The starting design was a nanobody (VHH) directed at a RelE/ParE family toxin of a type II toxin-antitoxin system from Alphaproteobacteria.

Target sequence: MRRRRLVIAPEAEADLVEIEEQLLRVASSRTTNAFLGRIFAFLGGLQTASERGHRRDDIRRRLRIIGFERRLTIAFAVHEDRVDILRVFRAGRDWEAEFDEG

Starting nanobody: DVQLVESGGGLVQPGGSLRLSCAASESASGNKITAWYRQGPGEQRELVAVIFPYGDTSYADSVKGRFTISRDNAKNMVYLLMSNLRPEDTAVYYCNRLFSGPWGQGTQVTVSS

A model of the two together, with the target as the first chain:
């Protein structure tokens, strides 16, 4: 099993901060902390099991999509020595529109 | 460009406490996720704790209940208070943005009798 360096894109970091903000409006601090902790454990796991999820090279080269607890869609790209977390979308969001040809 | 500098490491006995400091060169830390990592001898760097802009925190299972991450935005400082230290906590500790950016020199923590 290959271990890859985990890289969080600025846009994904912003997505995570927005998730924190939104959760605090509707859930307890304890519930929010627990959910964020599970997200980080999951992202860390992509370092050793990077070639997961569904390939969507039709949208963008090296793009993969994986669901998390049916609440998030995580978009990431797998390279030889790293995995880039590109975006973290809430479920039901039209995330495909965010990946215009560019 | 933000640079993060670690300090506060040292030699401590098992069961002891130590507070690590992470100084930012600019006020960019308030709207970003900041994390503490550690790397023990012959091991890969591992995430220890994170703090979000709105104050939420997360910890690795191995340190939960013993370590506390906190932030002082007025001083551009992030801290890691380590309590009830064990020999397996011996490592070089780093602060950084979440999984990105260049690494600093780190600060050595050694837990030994």
């Amino acid at each position: 099993m290959r271990r890859r360096r985990l890289v969080i894109a600025p846009e994904a970091e912003a997505d995570l901060v927005e998730i924190e903000e939104q959760l605090l409006r509707v859930a307890s601090s304890r519930t929010t902390n627990a959910f964020l902790g599970r997200i980080f454990a999951f992202l860390g796991g992509l370092q050793t099991a990077s070639e997961r999820g569904h390939r969507r090279d039709d949208i963008r080269r090296r793009l993969r999509i994986i669901g998390f607890e049916r609440r998030l869609t995580i978009a990431f790209a797998v390279h030889e020595d790293r995995v880039d977390i590109l975006r973290v979308f809430r479920a039901g969001r039209d995330w495909e529109a965010e990946f215009d040809e560019g | 460009d933000v640079q993060l500098v670690e300090s506060g490491g040292g030699l401590v006995q098992p069961g002891g406490s130590l507070r690590l400091s992470c100084a930012a060169s600019e006020s960019a830390s308030g709207n970003k996720i900041t994390a503490w990592y550690r790397q023990g001898p012959g091991e890969q760097r591992e995430l220890v704790a994170v703090i979000f802009p709105y104050g939420d925190t997360s910890y690795a299972d191995s340190v939960k209940g013993r370590f506390t991450i906190s932030r002082d935005n007025a001083k551009n400082m992030v801290y890691l208070l380590m309590s009830n230290l064990r020999p397996e906590d011996t490592a070089v500790y780093y602060c950084n943005r979440l999984f990105s950016g260049p690494w600093g020199q780190g600060t050595q923590v050694t837990v030994s009798s």

The nanobody's CDR2 lay against helical target residues from Leu16 to Phe40, while CDR1 met target Glu13 and CDR3 reached the strand residue Ile8. Numbering runs sequentially along each chain, not by an antibody scheme. All structures and binding outcomes were computed rather than measured. Each variant changed the best nanobody so far, called the template.

## Variant 1: Y54D/D56S

In CDR2, Tyr54 packed against target Glu20, Glu21 and Leu24, and Asp56 against Glu20, Asn33 and Leu36; both backbones hydrogen-bonded to Glu20. The mutant was predicted to bind far less avidly than the template. No reliable pose emerged, perhaps because a carboxylate replaced an aromatic ring beside the target's glutamates.

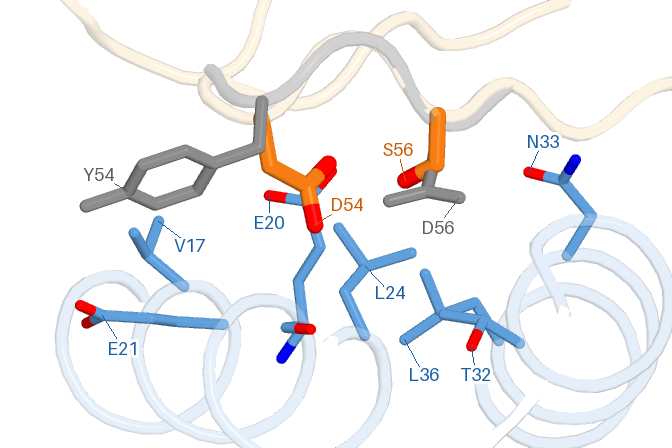
Y54D/D56S overlaid on the template pose near target Glu20, Glu21 and Leu36, with old side chains gray, new ones orange and target residues blue. Each close-up shows one of several predicted models, with close polar atoms joined by dashes; a bond that most other predictions lack is treated as absent in the text.

## Variant 2: P53Q/F99V

Pro53 in CDR2 rested on target Val17, and Phe99 in CDR3 on target Ile8. This variant was a worse predicted binder than the template. Its placement was uncertain, but losing proline's rigidity or shrinking the CDR3 side chain could have contributed.

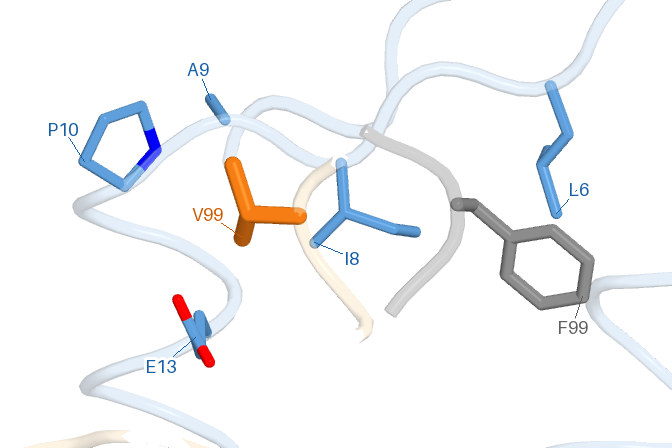
F99V overlaid on the template pose near target Leu6, Ile8 and Pro10.

## Variant 3: F52K/D56V

Phe52 in CDR2 sat among target Leu16, Glu20, Leu36 and Phe40, while Asp56 lay near the like-charged Glu20. The prediction was that binding fell sharply. No dependable pose was found; lysine probably suited this largely hydrophobic patch poorly, whatever was gained by removing the acid.

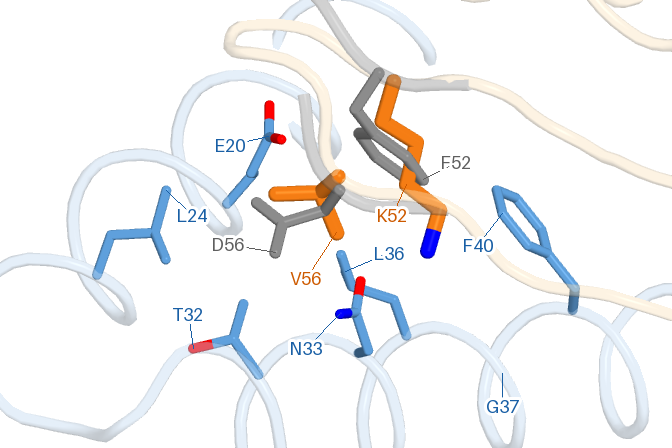
F52K/D56V overlaid on the template pose near target Glu20, Leu36 and Phe40.

## Variant 4: N31I/Y54D

Asn31 in CDR1 only grazed target Val17, whereas Tyr54 covered target Glu20, Glu21 and Leu24. The modelled complex was much less stable and had no well-defined arrangement. Y54D, shared with the first variant, was the likelier cause, although it was never tested alone.

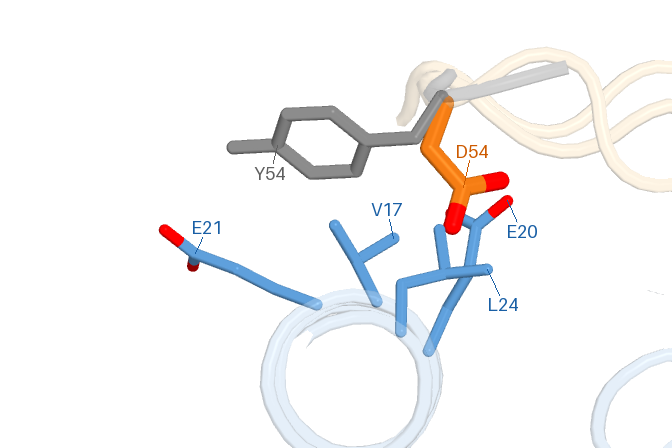
Y54D overlaid on the template pose near target Glu20, Glu21 and Leu24.

## Variant 5: F52H/F99Y

Phe52 occupied the target's Leu16, Leu36 and Phe40 patch, and Phe99 touched target Ile8. A large loss in affinity was predicted, with no trustworthy pose. Both replacements were aromatic but more polar, suggesting that a ring alone was insufficient at one or both sites.

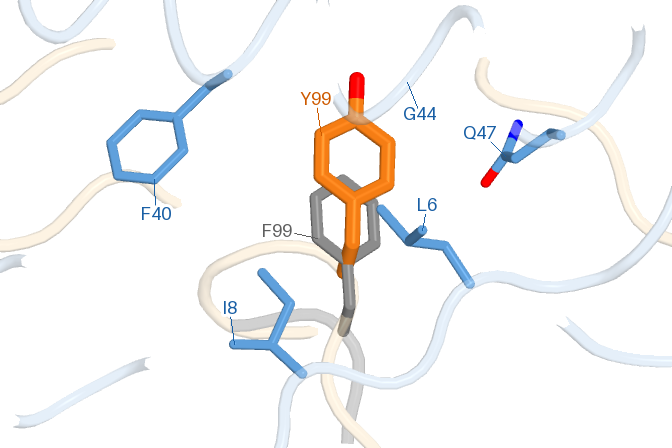
F99Y near target Leu6, Ile8 and Phe40.

## Variant 6: F52Y/D56F

Phe52 and Asp56 both contacted target Glu20 and Leu36. The mutant was expected to bind much less avidly than the template. Its position was unresolved, though the added hydroxyl or the bulky new ring may have crowded the helical surface.

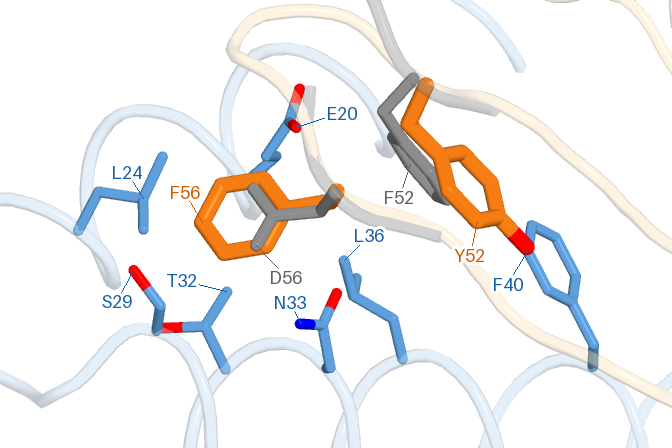
F52Y/D56F overlaid on the template pose near target Glu20, Asn33, Leu36 and Phe40.

## Variant 7: K32H/S58V

Lys32 in CDR1 brushed target Glu13, and Ser58 in CDR2 lay against target Phe40. This variant was a far better predicted binder and became the template. His32 remained peripheral, but Val58 packed against target Leu36, Gly37 and Phe40, and the nanobody's Gly55 gained a backbone hydrogen bond to target Glu20. A small hydrophobic side chain plausibly filled this space better than serine, though the two changes were not separated.

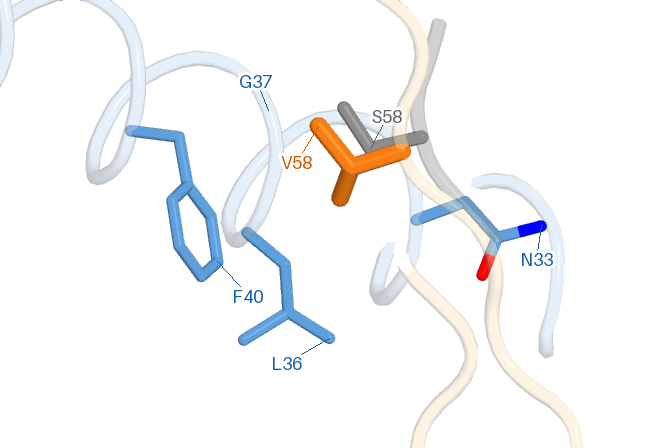
S58V near target Leu36, Gly37 and Phe40.

## Variant 8: F52N/R97G

Phe52 packed between target Leu16, Glu20, Leu36 and Phe40, while Arg97 in CDR3 had no consistent target contact. Computed binding dropped steeply, and no convincing pose remained. Small, polar asparagine probably could not replace the ring's packing, and glycine may also have loosened CDR3.

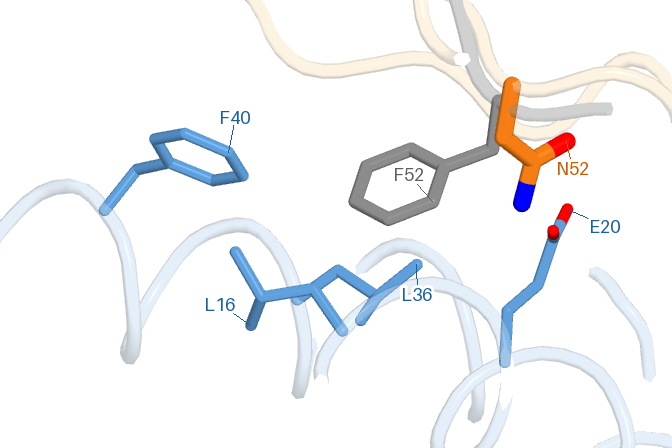
F52N overlaid on the template pose near target Leu16, Leu36 and Phe40.

## Variant 9: F52L/P53M

Phe52 lay on the target's hydrophobic patch, with Pro53 beside it on target Val17. The complex was predicted to be far less stable and could not be placed reliably. Since both replacements were nonpolar, side-chain shape or loop rigidity appeared to matter too.

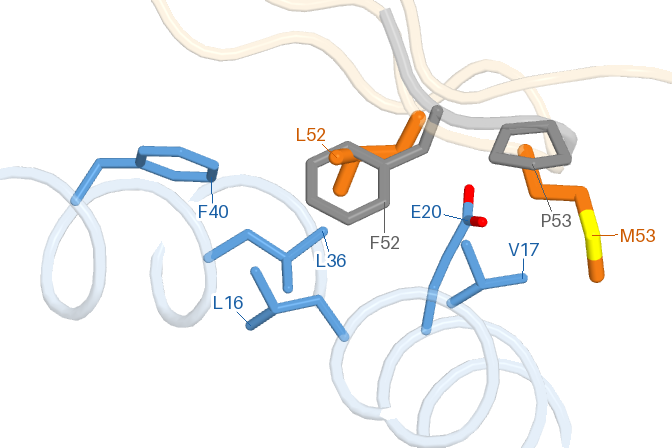
F52L/P53M overlaid on the template pose near target Leu16, Val17 and Phe40.

## Variant 10: Y54L/V58F

In this template Tyr54 spanned target Val17, Glu20, Glu21 and Leu24, and Val58 met target Leu36, Gly37 and Phe40. Predicted affinity fell far below the template's. Leu54 retained only target Glu21, Phe58 lost target Leu36, and the backbone bonds from positions 54 and 55 to target Glu20 disappeared. Leucine may have covered too little of the helix, or phenylalanine may have pushed the loop away.

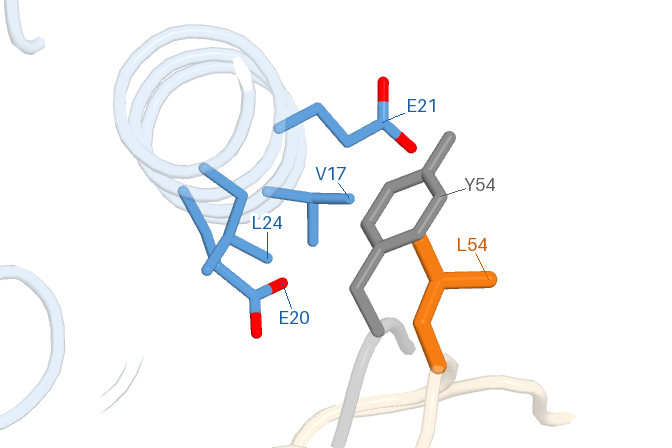
Y54L near target Val17, Glu20, Glu21 and Leu24.

## Variant 11: I33T/S100L

Ile33 in CDR1 packed on target Glu13, Leu16 and Val17, its backbone hydrogen-bonding to Glu13; Ser100 in CDR3 made no lasting contact. The mutant was predicted to bind far less avidly. Although no clear pose was obtained, smaller, more polar threonine probably weakened the CDR1 packing.

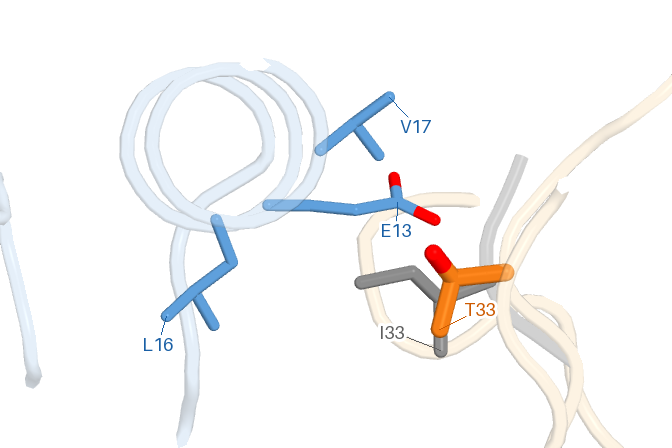
I33T overlaid on the template pose near target Glu13, Leu16 and Val17.

## Variant 12: V50I/F99L

Val50 in CDR2 touched target Phe40, and Phe99 touched target Ile8. The variant was predicted to be about as good a binder as the template, which was retained. Ile50 still met target Phe40, while Leu99 shifted to target Pro10 and Glu13. These hydrophobic exchanges seemed tolerated, at least together.

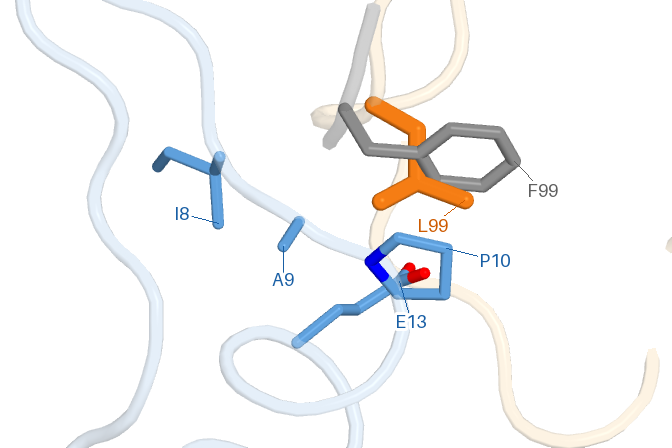
F99L near target Ile8, Pro10 and Glu13.

## Variant 13: N31K/G101D

Asn31 made only glancing contact with target Val17, and Gly101 in CDR3 had no steady partner. Predicted binding rose, and this variant became the template. Lys31 stayed marginal, whereas Asp101 formed a salt bridge with target Arg5. The nanobody's Phe99 gained packing on target Val7 and a backbone-to-backbone hydrogen bond with Ile8, and its Asp56 bonded to target Ser29. The charge pair may have secured CDR3 along the target strand, although a contribution from Lys31 could not be excluded.

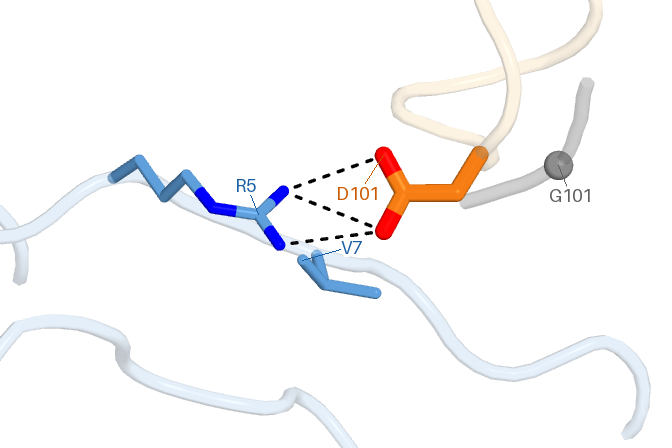
G101D near target Arg5 and Val7.

## Variant 14: I33T/F52L

Ile33 now contacted target Glu13 and Val17, and Phe52 still occupied the hydrophobic patch. The modelled complex was much less stable, with no settled pose. Each change had appeared in an earlier large loss, and both plausibly reduced packing against the target's helices.

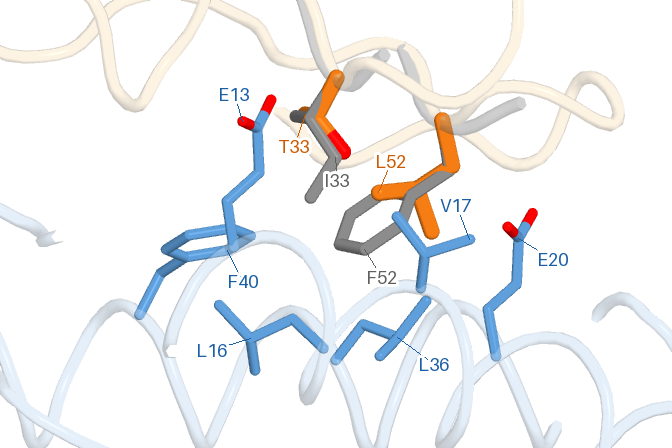
I33T/F52L overlaid on the template pose near target Glu13, Leu16, Val17 and Phe40.

## Variant 15: D56P/T57A

Asp56 hydrogen-bonded to target Ser29 and, through its backbone, to Glu20, while the Thr57 backbone bonded to target Asn33. A large loss in affinity was expected. Pro56 kept much of the packing, but all these bonds vanished, as did that from the nanobody's Gly55 to target Glu20. Proline lacks a backbone NH and may have disrupted the loop's hold on this glutamate.

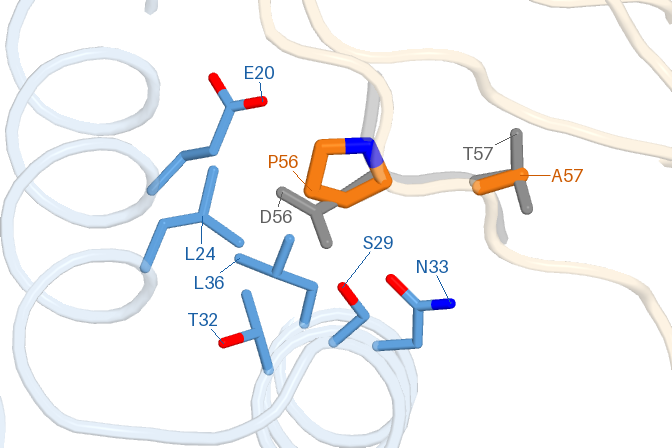
D56P/T57A near target Glu20, Ser29 and Asn33.

## Variant 16: F52W/P53N

Phe52 contacted target Leu16, Glu20, Leu36 and Phe40, and Pro53 contacted target Val17. The mutant was predicted to bind much less avidly. Both replacements kept these partners, and Asn53 added a backbone bond to target Glu20. However, the nanobody's Gly55 and Asp56 lost theirs, and Asp56 left target Leu24, suggesting that the larger ring or the missing proline had reshaped CDR2.

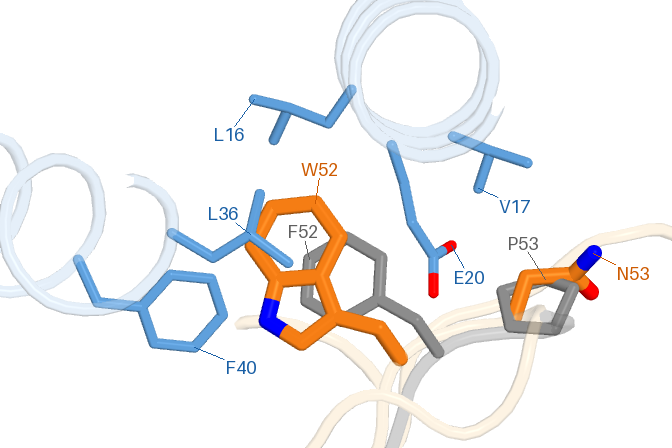
F52W/P53N near target Leu16, Val17, Glu20 and Phe40.

## Variant 17: T57V/D101P

The Thr57 backbone bonded to target Asn33, and Asp101 paired with target Arg5. This variant was a worse predicted binder than the template. Val57 preserved the backbone bond, while Pro101 packed on target Val7 without the salt bridge, whose loss was the likelier explanation.

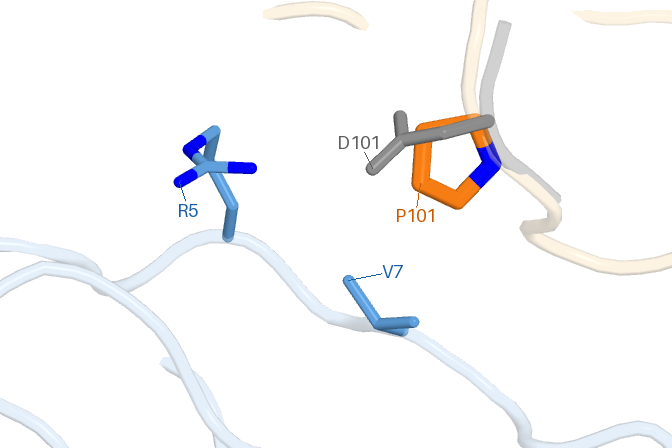
D101P near target Arg5 and Val7.

## The final design and the target's preferences

The best design was variant 13, carrying N31K/K32H/S58V/G101D. It had a confidently modelled interface and was predicted to bind far better than the starting nanobody.

Final nanobody: DVQLVESGGGLVQPGGSLRLSCAASESASGKHITAWYRQGPGEQRELVAVIFPYGDTVYADSVKGRFTISRDNAKNMVYLLMSNLRPEDTAVYYCNRLFSDPWGQGTQVTVSS

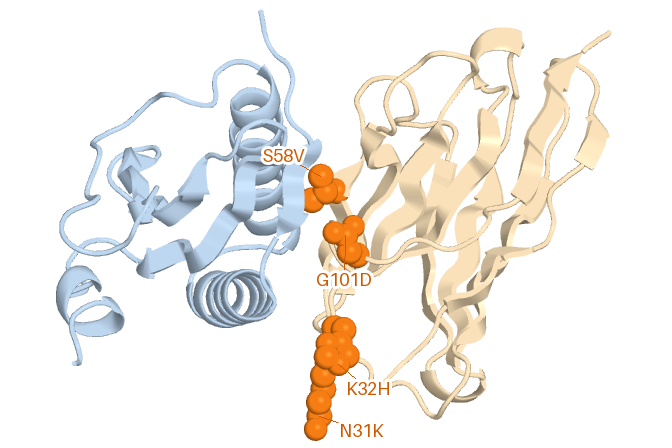
The final complex, with the target pale blue, the nanobody pale orange and side chains differing from the start as orange spheres.

Because changes came in pairs, individual preferences remained inferences. The predictions favored a closely fitted hydrophobic surface on the nanobody: Phe52 against target Leu16, Leu36 and Phe40, compact Val58 beside target Gly37, and Ile33 and Pro53 on target Val17. They also favored Tyr54 across target Glu21 and Leu24, and a CDR2 backbone able to hydrogen-bond to target Glu20 from positions 54 to 56, with Asp56 retained despite its like charge. Along the target's strand, they favored an acid at nanobody position 101 opposite Arg5 and a sizeable hydrophobic residue at 99. Nanobody position 50 accepted valine or isoleucine.

The predictions argued against replacing the nanobody's Phe52, even with another aromatic residue, or giving up Pro53. They likewise disfavored an acid or leucine at 54, proline at 56, a bulky ring at 58 and threonine at 33.